# Antibody side chains at the surface of a LuxR-type helix-turn-helix protein

A tyrosine at the start of a short helix, just past a glycine-phenylalanine-serine turn, marks the binding site on this HTH LuxR-type domain-containing protein from Gammaproteobacteria. The binder is an antibody Fv. All structures and binding outcomes described here come from computation, not measurement.

Target: MGNESQVITIEIIIEQYGAALWRLATTMEFDRTKCEDLYQNMLIAIWQALPKLREQIHLKAYIFRIARNRAISHLAYETNQQDKVTLDFDVPFDANPITELLVQKRQQQLLAAIQALPLGQREVIALYFEGFSYAEIAEVLQISENNVGVRISRAGSKLSEILLP

Starting Fv: VH: QVQLVQSGAEVKKPGSSVKVSCKASGGNFHFSDIIWVRQAPGQGLEWMGRIMLLVETANYAQKFQGRVTITADKSTTTAYMELSSLRSEDTAVYYCARSDPMKGFIIFGDWGQGTLVTVSS VL: DIQMTQSPSTLSASVGDRVTITCRASQSISSNLAWYQQKPGKAPKLLIYKASNLESGVPSRFSGSGSGTEFTLTISSLQPDDFATYYCQQDYSFPFTFGQGTKLEIK

Co-folded model of the target and the binder:
């Protein structure tokens, strides 16, 4: 029998949450190259936290708290200079045929609208779209659920103004 | 006041699919989450999935992943739940319900009347 | 998934009685619990949200309490209209699971 139980690894986290972490990064950093750097910095921070991650009851919320905190640090750092970090694995990129162009345009319009929101609204709506409950968002951001709801409502109103006729 | 009106009862053969509609009137449809819950005869309530109408993104309970599709049509203020590969165990009343995110938390105070789906040979 | 367990499964009581129904969560859900009433052939009706907040239009004889993993719904003086099945539901984490229900019957 031994100790063959599955240990949480960075590869498992990337398989399960990598796409969601990438989407979070895109809402925080608009430049593609800097967004790739942010994503890699998120993964490095998560990797460094693996011992604590294995102790967590609320693993998903803890992973995203680390990633969010990294994004905040990235935004502060980018007022002064550019970070460059290299990981041992490739960041996945989608290649879409021309027949998917309208879907890509809609997704880009939504991303641009989210990027136009104030940071506090952007954070809650980005996590909301990843399927987090209000309680989980509150845990990630360390704010009250009432505050989460108010921010989601405000984000929704602004997104509606931008996206709907 | 929000009202949710669902499509009528359906009888289906095993292996087929069913699509139940949930039309909303009143309230702000675009900011709502619509959830789907089912109840087998004599049994409790079972959460199936939800759609975030603003972005038309759905999340599903693991049990239904791969068989359920939840969609919406903003122009008709209607949400849809489609369940495929039907089995006799899928015989149930299917409910839609709505939360109002403008209240700052998720609550499901508005419910449709229910749609009976019977799966039999 | 967070499992919600209600007790008792069935409760017999008389008009005027004080009744208590409990709901346990398999992990902490803070105060993220709702209570619903359902009558035969009808959709569930929201009674209590966030463990203790009374929904608009619900009689004050209904109250809720608890946090973490243990929650109660109390009806202080049972009325004929209160004979129904009661469900708890957690809204802490998807999927938003329900308890199996408690049927409140007339004695």

Heavy- and light-chain residues carry the prefixes H: and L: and are numbered sequentially along each chain. Target residues have no prefix. Each design is built on and compared with the reference, the best design up to that point.

In the starting model, the landmark tyrosine, Y134, lies against CDR-H3. The other heavy-chain loops cover Y128, F129 and the helix around G156, while the light chain meets H58, the G131–S133 turn and the glutamates E136, E139 and E145.

## The F129 patch and the turn

H:V55L/L:S93R is predicted to impair binding. In the reference, H:V55 of CDR-H2 rests against L110 and F129, and L:S93 of CDR-L3 hydrogen-bonds to E136. Arginine could in principle pair with that glutamate, but both new side chains need more room. The design yields no reliable complex, so neither swap can be singled out.

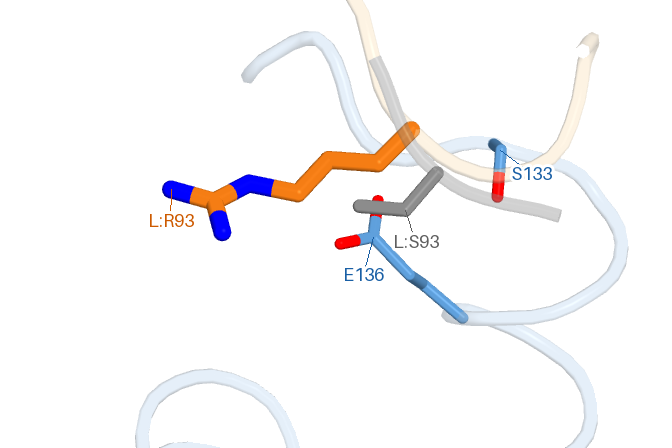
L:S93R near S133 and E136, with the old side chain in gray, the new one in orange and target residues in blue. These views use one predicted model apiece and draw its polar contacts as dashes; the text follows the consensus of the predictions, so the two can differ.

With H:N59Q/L:F96H, predicted affinity is essentially unchanged. Either amide at H:59 only grazes G131. Histidine at L:96 makes lighter contact with S133 than phenylalanine does, and the hydrogen bond from L:S93 to E136 disappears, so these particular losses seem tolerable.

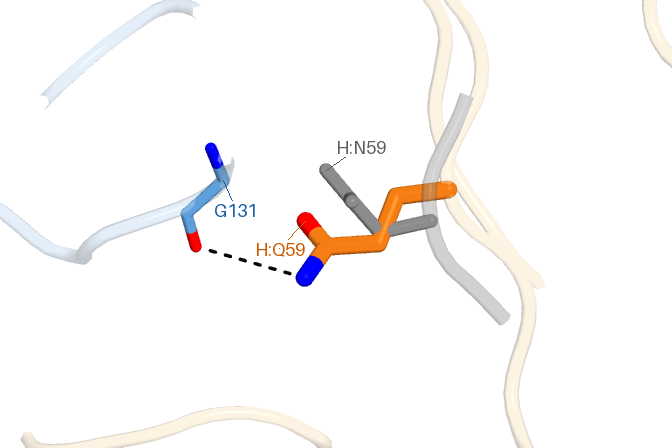
H:N59Q beside G131.

## Around Y128 and Y134

H:D33G/H:G104L/L:S93A is strongly disfavored by the calculation. The swaps remove the groups through which H:D33 hydrogen-bonds to Y128 and L:S93 to E136. They also add a branched side chain where H:G104 of CDR-H3 skims Y134, E145, N146 and G149. No dependable binding mode emerges, and both lost polar contacts and crowding may contribute.

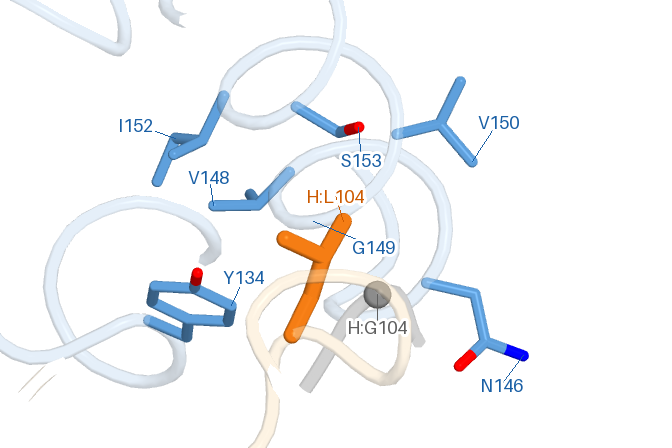
H:G104L laid onto the reference pose, near Y134, N146, G149 and V150.

H:D33Y/L:S28L is expected to be a much weaker binder, and its placement is uncertain. A bulky phenol replaces the short CDR-H1 carboxylate that bonds to Y128, whereas L:S28 has only a glancing contact with H58 to lose. The heavy-chain swap is therefore the likelier cause, though it is not isolated.

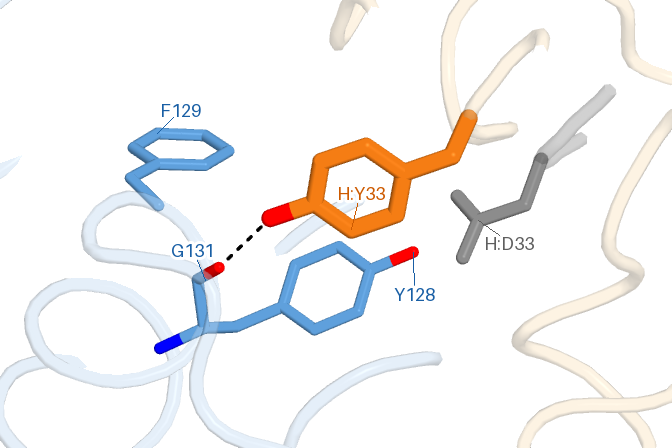
H:D33Y with Y128, F129 and G131.

Predicted affinity decreases sharply with H:H30Y/H:D33Y/L:Y92W. Besides replacing H:D33, this design enlarges H:H30, which lies against L164, and alters a well-connected CDR-L3 residue. L:Y92 hydrogen-bonds to H58 and E139, nestles against H58 and A135, and bonds to S133 through its backbone. Tryptophan is larger and lacks the hydroxyl, so it probably cannot reproduce that arrangement, although the complex is too uncertain to tell.

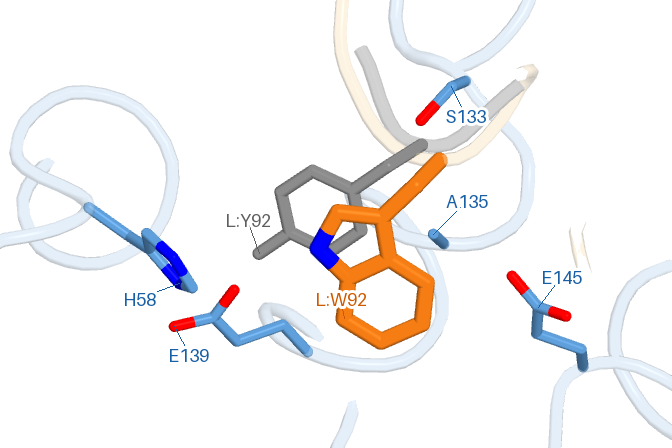
L:Y92W among H58, S133, A135 and E139.

H:I106W/L:S93D/L:F94L is predicted to diminish binding greatly, leaving no well-defined complex. H:I106 sits against Y134, where tryptophan may not fit. Aspartate at L:93 places a negative charge beside E136, and leucine at L:94 removes the flat ring that covers G131, F132 and S133. Any of these could account for the loss.

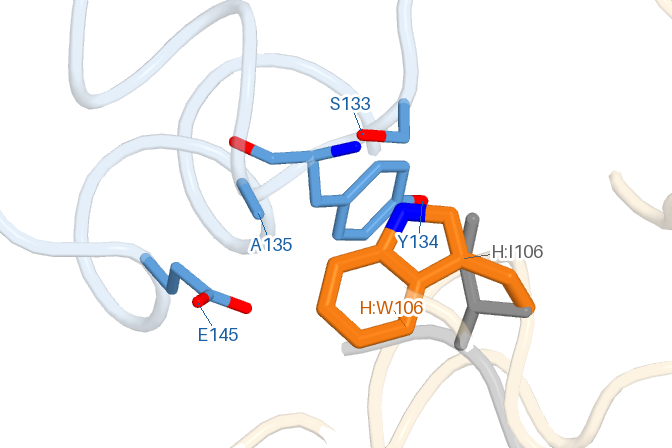
H:I106W laid onto the reference pose, with S133, Y134, A135 and E145.

The calculation disfavors H:G104A/L:F96G and cannot settle on a pose. Alanine adds only a methyl group, but H:104 passes close to the helix bearing N146 and G149, where even that may be awkward. Glycine at L:96 removes the ring lying against S133 altogether, whereas the tolerated histidine keeps one.

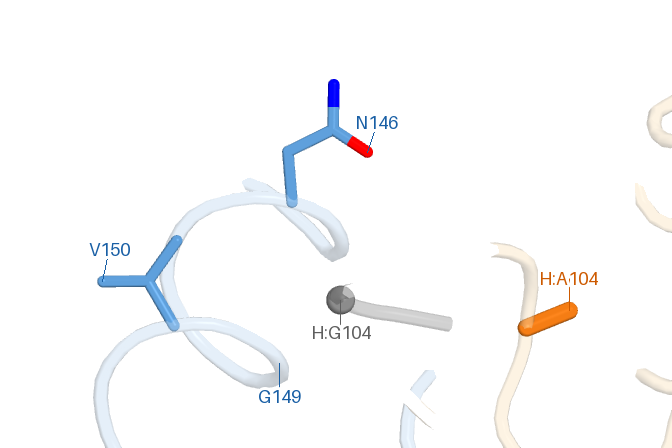
H:G104A laid onto the reference pose, facing N146, G149 and V150.

H:I106P/L:S28N is predicted to improve binding. Proline keeps isoleucine's contact with Y134 and may stiffen CDR-H3 in a suitable shape. L:N28 has no persistent target contact in this model, where serine brushes H58. Elsewhere, H:L54 gains contact with F129 and L:Y92 loses its hydrogen bond to H58. The contacts do not clearly explain the gain, and both swaps pass into the new reference.

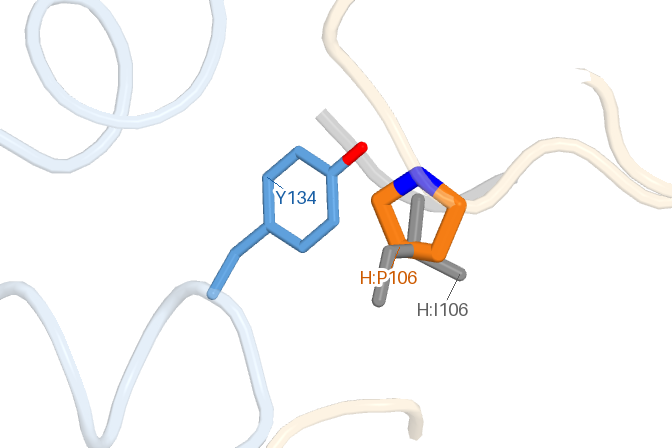
H:I106P next to Y134.

## The heavy chain along the N146–S160 helix

Predicted affinity increases with H:L53G/H:L54D/H:M102G, and the Fv shifts on the target. H:53 makes no lasting contact before or after. H:L54 lies against F129, L159 and L163, whereas aspartate sits lightly by G156, S157 and S160, a more polar setting that suits a carboxylate. H:M102 gives up its contact with S157 and its backbone hydrogen bond to S153, leaving a glycine that just reaches G149.

In the shifted pose, H:F31 meets S157 and H:R50 hydrogen-bonds to Y128, including its backbone. H:M52 leaves F129, and H:P101 loses its contacts with Y128 and Y134. Trimming large side chains may let the heavy chain seat differently, and all three swaps are carried forward.

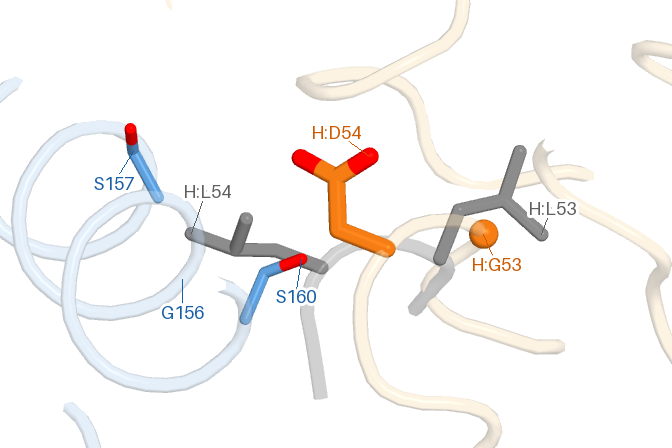
H:L54D and H:L53G near G156, S157 and S160, with the old binder laid onto the new pose.

H:R50Q/H:F105V is predicted to boost binding further. Glutamine abandons the hydrogen bonds and packing between H:R50 and Y128. Valine only brushes Y134, E145 and N146, where phenylalanine presses on the latter two. H:P101 loses contact with G149, but H:D33 gains a hydrogen bond to Y134. Smaller side chains may permit that bond or spare polar E145 and N146 from burial under a ring. This design becomes the reference.

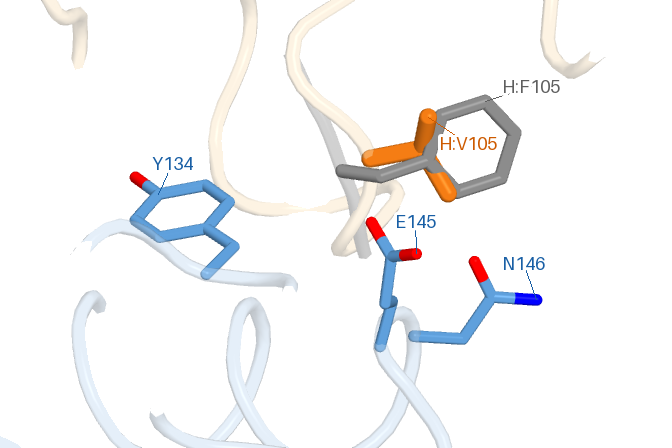
H:F105V alongside Y134, E145 and N146.

H:V55P/L:D91Y is expected to be a weaker binder. Proline preserves valine's contact with F129 but restricts the CDR-H2 backbone. L:D91 only skims A135, and tyrosine extends this to slight contacts with S133 and E145, while L:F94 loses its packing against F132. The added ring may disturb CDR-L3 without gaining a firm contact of its own.

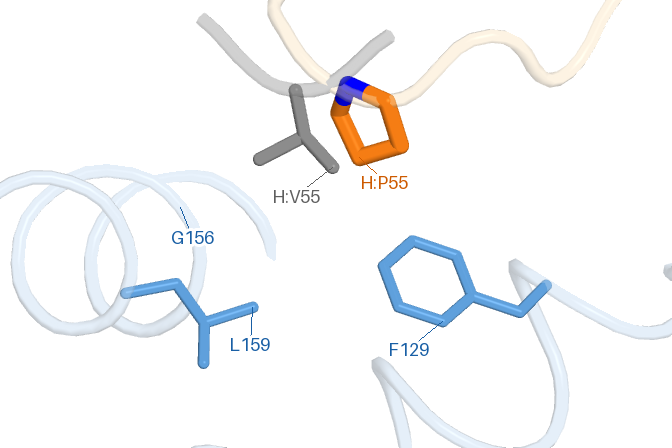
H:V55P with F129, G156 and L159.

## The glutamate-rich face and the CDR-H3 tip

L:I29V/L:Y92M/L:S93D is predicted to impair binding severely, and no trustworthy pose is found. L:I29 has little contact with H58 to lose. L:Y92, however, now lies against H58, A135, E136 and E139 and hydrogen-bonds to H58 and E139, which calls for a ring and hydroxyl that methionine lacks. Aspartate at L:93 again replaces a hydrogen-bond donor with a charge likely to repel E136.

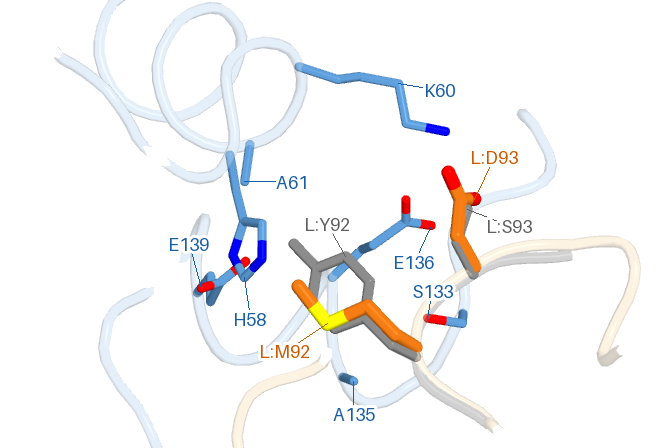
L:Y92M and L:S93D laid onto the reference pose, near H58, A135, E136 and E139.

The calculation heavily disfavors H:K103G/H:P106S. H:K103 makes only fleeting contact with N146, while H:P106 supplies a nonpolar surface for Y134. Serine offers less of that surface, and both swaps free the loop backbone. The complex is unresolved, so weaker packing and a floppier CDR-H3 remain inferences.

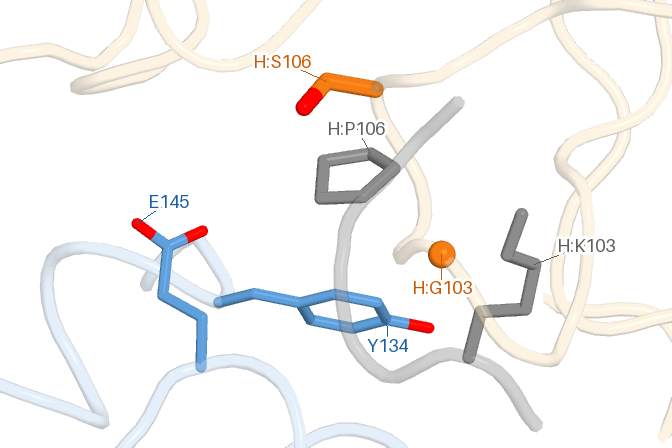
H:P106S and H:K103G laid onto the reference pose, with Y134 and E145.

For H:I107Y/L:N32G, predicted affinity decreases. Neither residue at H:107 stays in contact with the target. L:N32 of CDR-L1 hydrogen-bonds to E145, and glycine leaves no side chain to do so. That lost bond is the most direct explanation, although tyrosine could also act within the antibody.

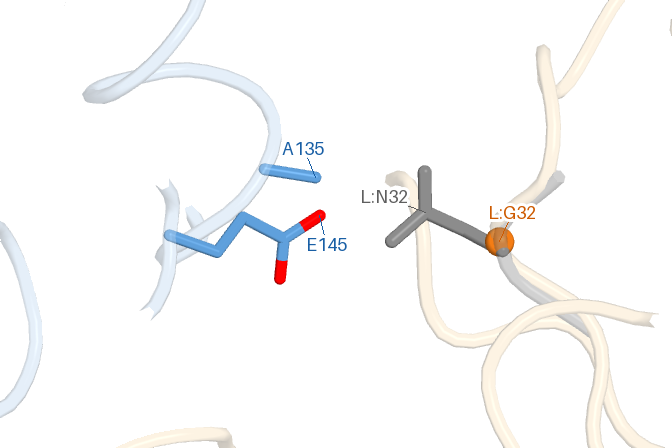
L:N32G opposite A135 and E145.

## CDR-H2, CDR-L2 and the rim of the site

H:T57N/L:A51T is expected to bind about as well as the reference. Asparagine rests on F129 as threonine does, and L:51 stays clear of the target in both designs. These modest changes appear to leave the interface intact, and the reference is retained.

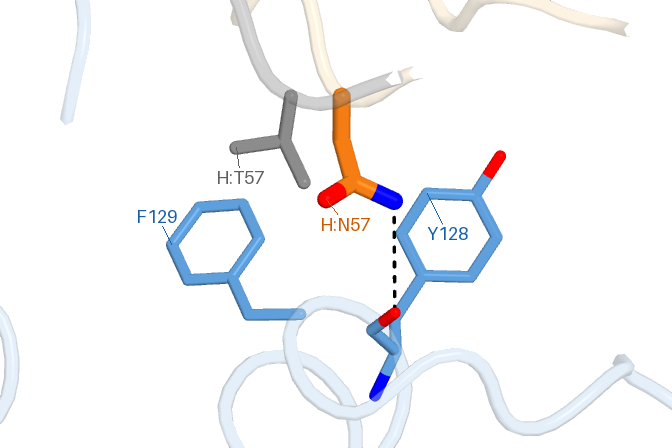
H:T57N near Y128 and F129.

## CDR-H3 and the Y134–G149 surface

H:P106W/L:F96V is predicted to diminish binding substantially. The Fv adopts a different pose, in which tryptophan hydrogen-bonds to S73 and lies against S73 and A76, instead of meeting Y134. Valine at L:96 loses the contact with S133. As with the earlier tryptophan at H:106, the indole may be too large for the original site, and its new contacts do not compensate.

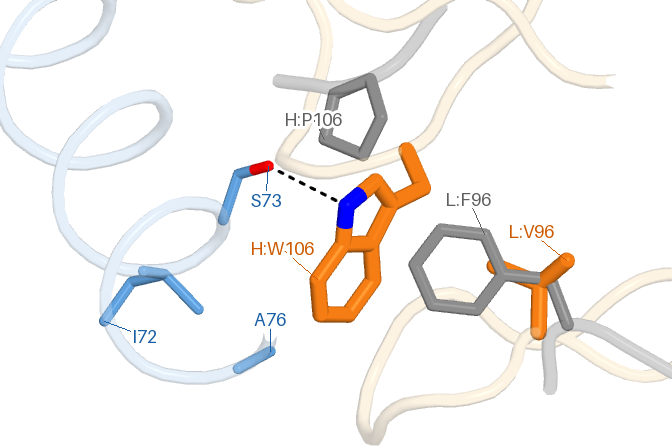
H:P106W and L:F96V, with I72, S73 and A76 drawn and the old binder laid onto the new pose.

H:Q50Y/H:G104Y is expected to be a far weaker binder, with no credible pose. H:Q50 has no stable target contact, while H:G104 lies close to Y134, E145, N146, G149 and V150. Designs with alanine, leucine or tyrosine at H:104 are all disfavored, which suggests a lack of room, although each also carries other swaps.

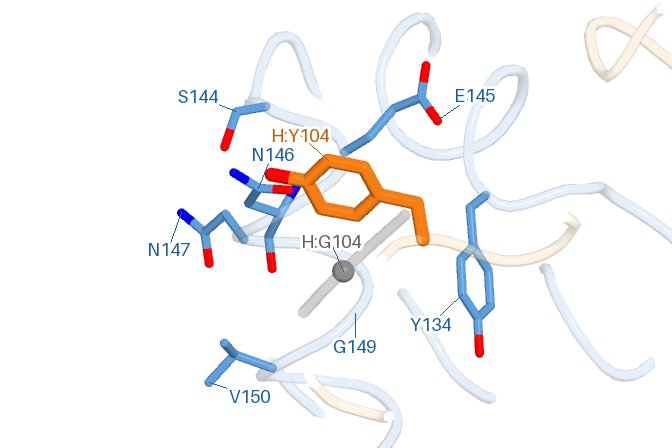
H:G104Y laid onto the reference pose, among Y134, E145, N146, G149 and V150.

## The resulting interface

The best design overall carries H:R50Q/H:L53G/H:L54D/H:M102G/H:F105V/H:I106P/L:S28N. Its predicted binding is far better than that of the starting Fv, and its interface is modelled with confidence.

Final Fv: VH: QVQLVQSGAEVKKPGSSVKVSCKASGGNFHFSDIIWVRQAPGQGLEWMGQIMGDVETANYAQKFQGRVTITADKSTTTAYMELSSLRSEDTAVYYCARSDPGKGVPIFGDWGQGTLVTVSS VL: DIQMTQSPSTLSASVGDRVTITCRASQNISSNLAWYQQKPGKAPKLLIYKASNLESGVPSRFSGSGSGTEFTLTISSLQPDDFATYYCQQDYSFPFTFGQGTKLEIK

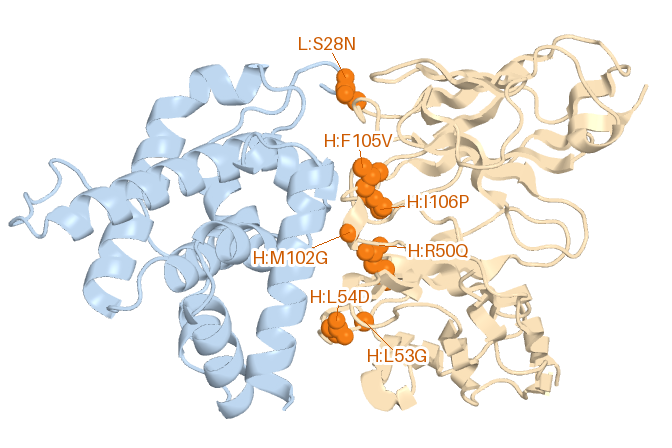
The whole final complex, with the target in pale blue, the binder in pale orange and side chains that differ from the start as orange spheres.

Because every design combines swaps, preferences at single positions are inferred. On the light chain, the predictions favor aromatic rings at L:F94 and L:96 over the G131–S133 turn, and tyrosine at L:92 to link H58 and E139. Small neutral hydrogen-bond donors suit the glutamates, with L:S93 facing E136 and L:N32 facing E145. In this model L:N28 also rests against I57 and H58 and makes a backbone hydrogen bond to H58.

On the heavy chain, Y134 is best served by a hydrogen bond from H:D33 and a compact nonpolar residue at H:106, with proline in the favored design. H:V55 and threonine or asparagine at H:57 cover F129, while H:M52 meets I152. Along the N146–S160 helix, the predictions favor small side chains: aspartate at H:54, glycine at H:102 and H:104, and valine at H:105.

They weigh against tyrosine or glycine at H:33, any added bulk at H:104, tryptophan or serine at H:106, charge at L:93, and loss of the L:Y92 phenol or the L:N32 amide.